A binder for this site on a short-chain dehydrogenase from a Marinimicrobia bacterium has a mixed surface to satisfy. The site is built largely from loops, where aromatic and aliphatic side chains that favor burial lie among polar groups that need hydrogen-bond partners once water is displaced.

The target sequence is: MGNLKMNNKVMIVTGSDGETAQGLINYFADKYDHIIGFSRQQKVVYQQESVETMQVDMLNNTQINSAIDNVIARYKQIDGWINCVGGFSMGDLIEDTEDWEKMHSINFYTCLNGCRSILPRFKNQNHGCIINFGSKAALDGFPTASSYLISKSAVHHLTKLIDIELNDSQVRCNAILPGIIDTQANRIAMPNEDYTQWETIEQIGYRIDTILKDNISGELITL

The starting binder is a nanobody: EVQLVESGGGLVRAGGSLRLSCAASLRIFENIPASFGWFRQDPGKEREFVAAIIISSGYTSYPDSVKGRFTISKDNARNAVYLQMNNLKPEDTAVYYCAVLLVLPDGFSFQIYWGQGTQVTVSS

All structures here are models, and outcomes rest on predictions of the interface rather than measured affinities. Numbering runs sequentially along each chain, not by an antibody scheme. The starting design serves as the current lead until a mutant beats it.

The first change is Asp106Glu in CDR3, where the aspartate rests against target Asn186 and hydrogen-bonds to it through both side chain and backbone. This mutant is predicted to come out behind the current lead. The glutamate hydrogen-bonds to target Thr20 and the Glu19 backbone, but brings its charge close to that of Glu19, and binder Ser109 loses its bonds to target Ile181 and Asn186. Extra length and repulsion probably both contribute.

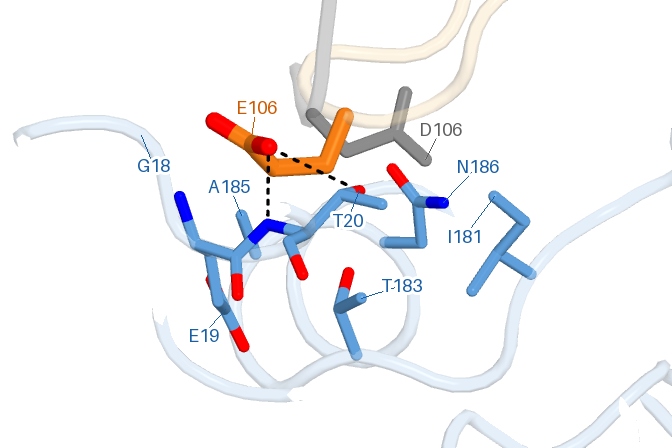
Asp106Glu, with the old side chain gray, the new one orange, and target residues including Glu19, Thr20 and Asn186 blue. Here and below, any dashes link polar atoms that lie close in one sampled model; the description keeps to bonds found in a majority of the models.

Leu101Trp replaces a CDR3 leucine lying against target Met90 and Phe142. What follows for predicted binding is severe impairment. The mutant cannot be placed reliably on the target, so there are no new contacts to read, though the indole may simply be too large.

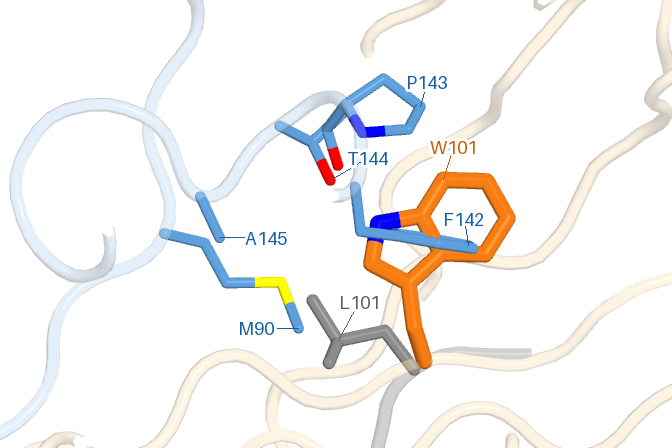
Leu101Trp laid onto the earlier design's pose, near target Met90, Phe142 and Ala145.

Asp106Leu puts a hydrocarbon in place of the carboxylate that bonds to target Asn186. Its computed effect is to reduce binding sharply. Again no dependable binding mode emerges. Leucine cannot make the side-chain hydrogen bond, and its bulky forked end may also fit poorly.

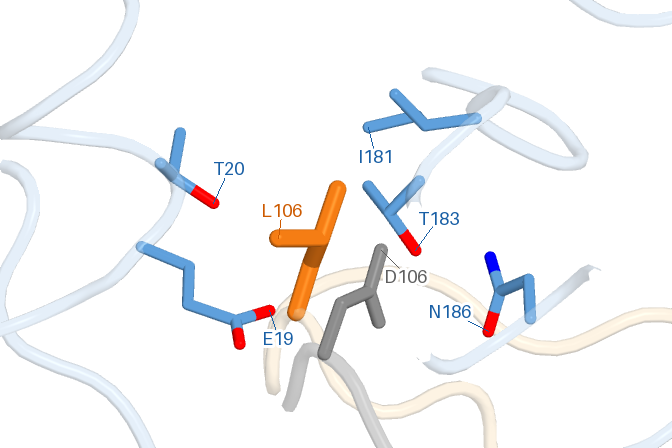
Asp106Leu beside target Glu19, Thr183 and Asn186.

The next mutant combines Leu26Ala, Asp106Val and Phe110Val. Leu26 in CDR1 has no persistent partner, Asp106 bonds to target Asn186, and Phe110 in CDR3 sits against target Phe88, Ala137 and Tyr148. With these changes the complex is expected to be more stable, and all three pass into the current lead. Val110 keeps the same partners with less bulk, Val106 touches target Glu19 and Thr183 while retaining the backbone bond to Asn186, and Ala26 grazes target Met190 and Glu193. Binder Leu101 also reaches target Ala145. The loop may settle more comfortably, but this mutant alone cannot apportion the credit.

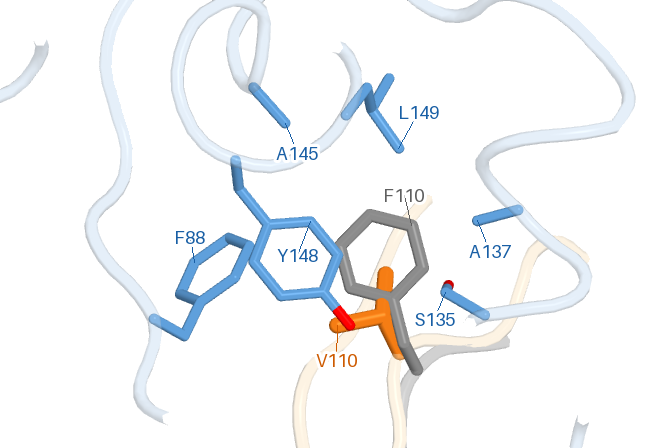
Phe110Val among target Phe88, Ala137 and Tyr148.

Ala34Thr, Pro105Ala and Gly107Gln come together. Ala34 in CDR1 only brushes target Met90; in CDR3, Pro105 lies on target Ala185, Asn186 and Ala189, and the Gly107 backbone bonds to target Thr20. The prediction puts this mutant behind the current lead. Thr34 remains peripheral, Ala105 trades its packing for a backbone bond to Asn186, and Gln107 meets target Gly86, Gly87 and Tyr148. Removing both a proline and a glycine plausibly reshapes the turn, although neither change is isolated.

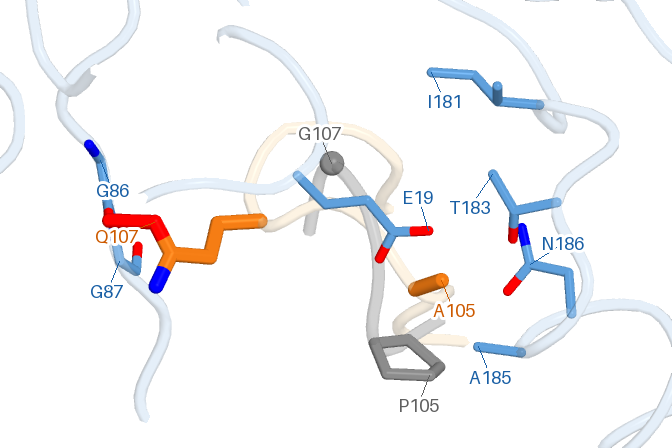
Gly107Gln and Pro105Ala near target Gly86, Gly87, Ala185 and Asn186.

Another mutant carries Tyr59His, Val103Ala and Gln111Ala. Tyr59 in CDR2 contacts target Asp92 and Glu95, hydrogen-bonding to the former. In CDR3, Val103 touches target Phe88, while Gln111 lies along target Gly179 and Ile180 and bonds to the Pro178 backbone. The modelled consequence is impaired binding. His59 bonds to both acids and Ala103 still touches Phe88, but Ala111 keeps only Ile180. The lost glutamine contacts are one possible cause.

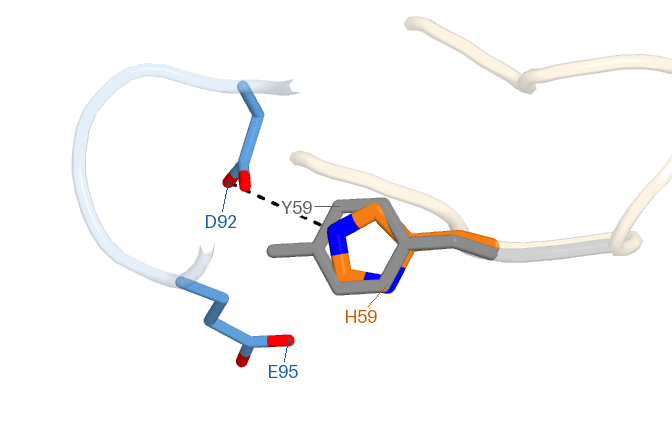
Tyr59His opposite target Asp92 and Glu95.

Val103Ala is then made alone, trimming the side chain that touches target Phe88. It improves predicted binding and joins the current lead. The alanine keeps that contact, binder Pro33 now reaches Phe88 too, binder Leu101 meets target Leu149, and binder Ser109 shifts its hydrogen bond from the backbone of target Gly179 to that of Ile181. A smaller residue seems to let its neighbors seat better.

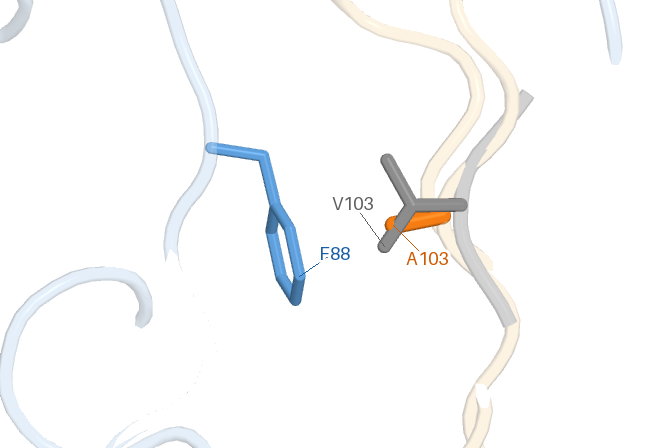
Val103Ala next to target Phe88.

Val110Phe restores the original ring where valine now contacts target Phe88 and Tyr148. The resulting complex is predicted to be much less stable. The ring adds contacts with target Met90 and Ala145, but binder Leu101 loses target Phe88, Ala145 and Leu149. The two binder side chains apparently compete for space, which suggests that Phe110Val contributed to the earlier gain.

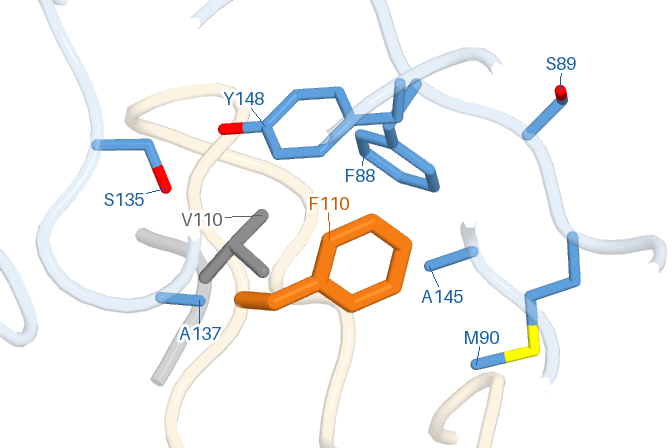
Val110Phe among target Phe88, Met90, Ala145 and Tyr148.

Val106Ile adds a carbon to a residue that touches target Glu19, Thr183 and Asn186. In the prediction, this mutant trails the current lead. Isoleucine keeps those partners and adds target Ala185, yet binder Pro105 loses Asn186 and binder Pro33 loses target Phe88. Even this much extra bulk may displace the loop.

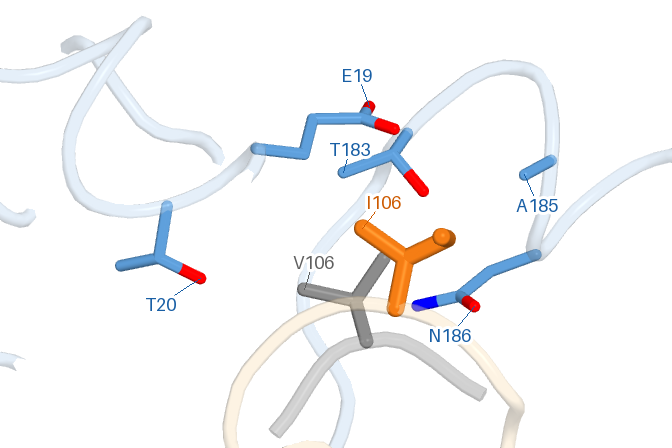
Val106Ile beside target Glu19, Thr183, Ala185 and Asn186.

Pro105Tyr replaces the proline resting on target Asn186 and Ala189. A large impairment of computed binding follows. As with alanine here, the packing disappears and only a backbone bond to Asn186 is left. Since neither a small nor a large replacement reproduces that packing, proline's ring and constrained backbone are probably what matter.

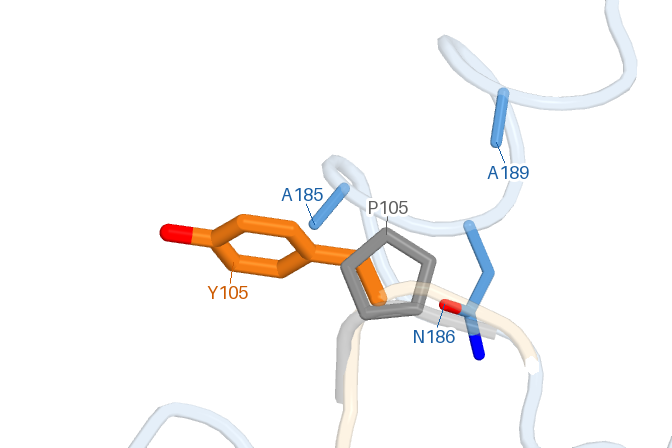
Pro105Tyr alongside target Ala185, Asn186 and Ala189.

Ser35Lys alters a CDR1 serine that touches target Met90 and hydrogen-bonds to Thr144. The change is expected to reduce binding greatly. The model gives no trustworthy arrangement of the complex, but a long, charged side chain is plausibly hard to accommodate where a small hydroxyl fits.

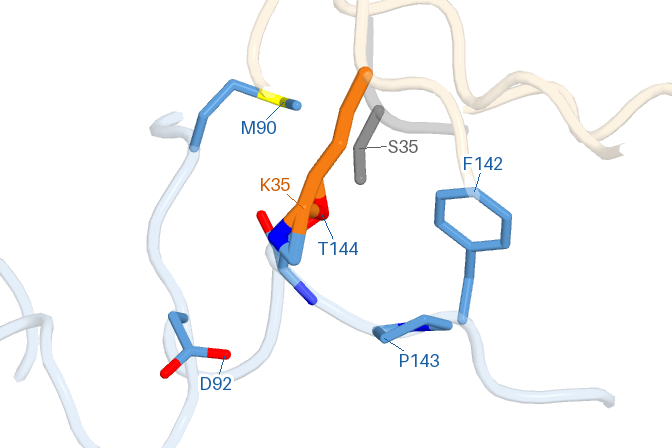
Ser35Lys near target Met90, Asp92 and Thr144.

Tyr59His now appears by itself, at the tyrosine facing target Asp92 and Glu95. The modelled complex is about as stable as before, and the current lead keeps tyrosine. Histidine touches Asp92 and hydrogen-bonds to Glu95, apparently an even exchange. With this change neutral and Val103Ala favorable, Gln111Ala becomes the likeliest liability in their combined mutant.

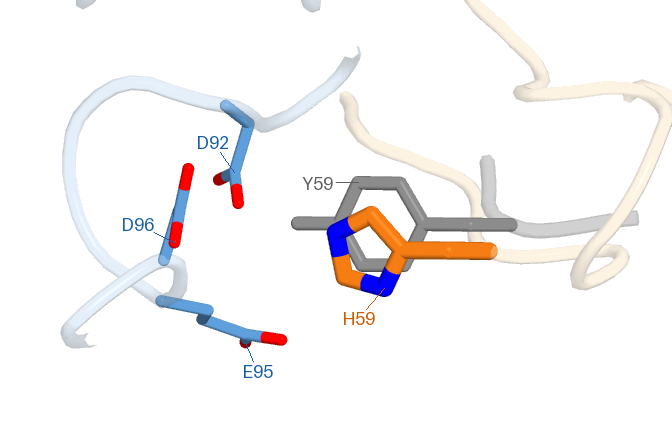
Tyr59His with target Asp92, Glu95 and Asp96.

Val106Leu moves the branch point outward in the residue that contacts target Glu19, Thr183 and Asn186. This mutant is predicted to fall far behind the current lead. Leucine retains only Glu19, losing even the backbone bond to Asn186. It has now fared badly in two backgrounds, which points to a problem of size and shape.

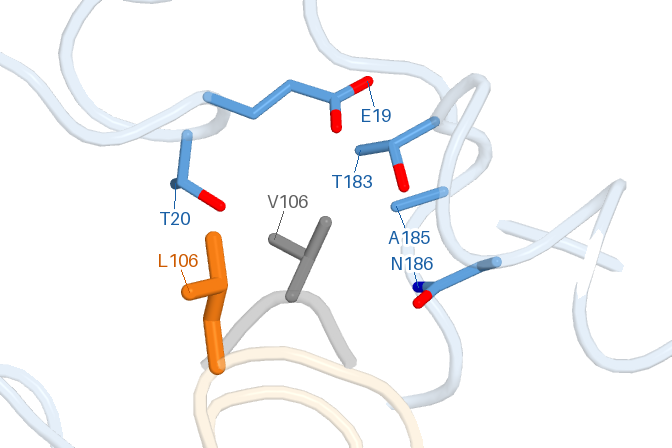
Val106Leu beside target Glu19, Thr183 and Asn186.

Ala26Tyr, Ile28Val and Gln111Ser are made together. In CDR1, Ala26 now rests on target Met190 and Ile28 skims it, while Gln111 engages target Pro178, Gly179 and Ile180. The result is heavily impaired binding in the model. Tyr26 lies on target Pro191 and Asn192, Val28 has no lasting contact, and Ser111 keeps only Ile180. Binder Ser109 also loses target Ile180 and Ile181. Shortening Gln111 is again a suspect, though the CDR1 changes could share the blame.

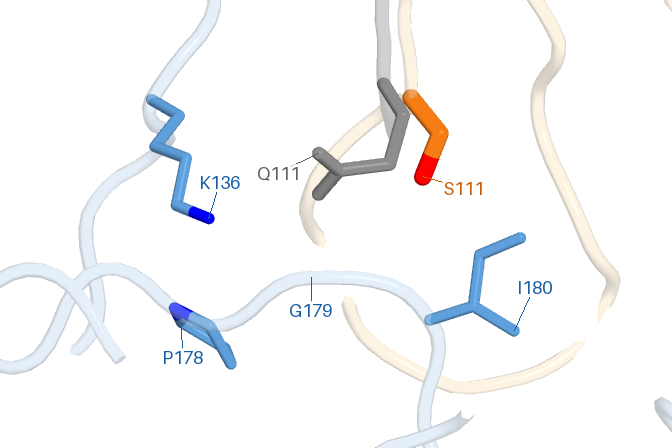
Gln111Ser near target Pro178, Gly179 and Ile180.

Val106Asp returns the starting residue to the spot where valine touches target Glu19, Thr183 and Asn186. Its effect is to improve predicted binding, and this mutant becomes the current lead. Aspartate gives up Glu19, keeps Thr183, and bonds to Asn186 through side chain as well as backbone. Binder Gly107 gains a main-chain hydrogen bond with target Gly87, and binder Val110 regains target Ala137. A short polar residue seems to suit the position best, so the earlier triple change may have succeeded despite Asp106Val.

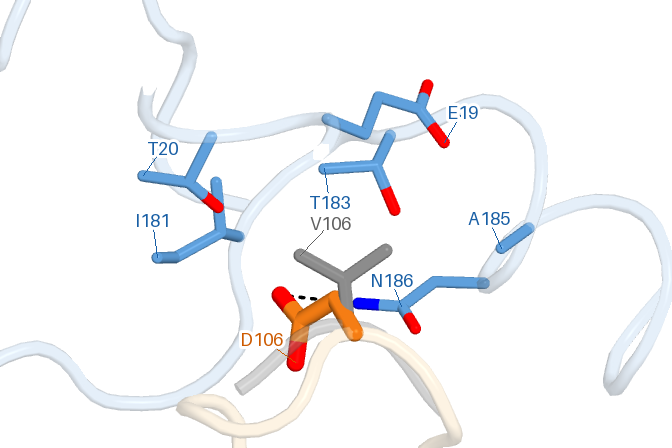
Val106Asp beside target Glu19, Thr183 and Asn186.

Gly37Leu, Leu101Tyr and Phe108Ile span CDR1 and CDR3. Gly37 is in marginal contact with target Phe142, Leu101 lies against target Phe88, Phe142 and Ala145, and Phe108 nestles among target Thr20, Cys84, Val85, Gly86 and Phe133. With these changes the complex is expected to be far less stable. Leu37 meets target Pro143, which binder Phe39 and Ala52 both lose. Tyr101 finds additional partners but leaves Phe142, and Ile108 exchanges target Cys84 through Gly86 for Pro178 and Ile181. Any of these disruptions could account for the loss.

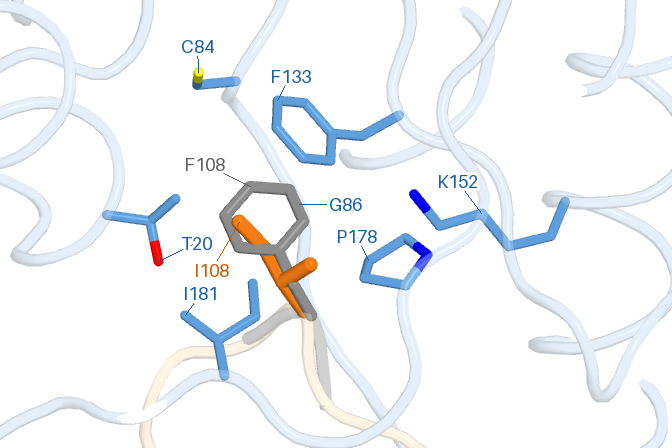
Phe108Ile among target Thr20, Cys84, Phe133, Pro178 and Ile181.

The best design overall carries Leu26Ala, Val103Ala and Phe110Val, with Asp106 restored. It is predicted to bind far better than the start, and its interface is modelled with confidence.

Its sequence is: EVQLVESGGGLVRAGGSLRLSCAASARIFENIPASFGWFRQDPGKEREFVAAIIISSGYTSYPDSVKGRFTISKDNARNAVYLQMNNLKPEDTAVYYCAVLLALPDGFSVQIYWGQGTQVTVSS

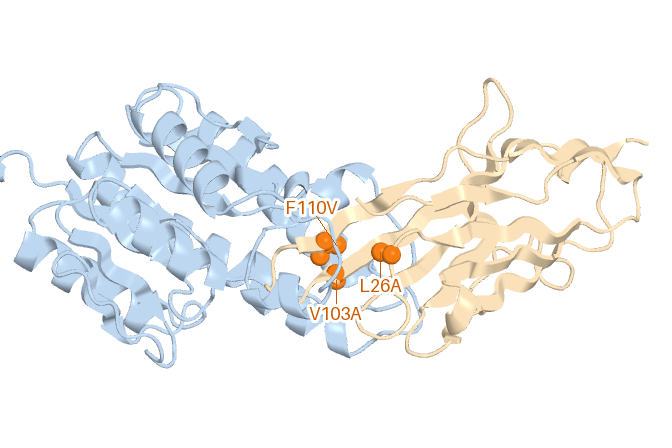
The final complex, with the target pale blue, the binder pale orange, and side chains that differ from the start as orange spheres.

The predictions favor a binder whose CDR3 carries most of the interface without crowding itself. Around target Phe88 they prefer modest hydrophobic side chains: Leu101, Ala103 and Val110. Near target Asn186 they prefer Pro105 followed by a short hydrogen-bonding Asp106. Binder Phe108 in its pocket, Gly107 beside it, and Ser109 and Gln111 bonding to the target backbone all look worth keeping, although none is tested alone.

Outside CDR3, the models favor a small polar Ser35 facing target Thr144, and accept either tyrosine or histidine at binder position 59. Framework Phe39 and Phe49 cover target Pro143, while the contribution of binder Ala26 remains unresolved. What the predictions chiefly warn against is added bulk at binder positions 35, 101, 105, 106 and 110, where a larger side chain, even one that gains contacts, can cost the interface more than it adds.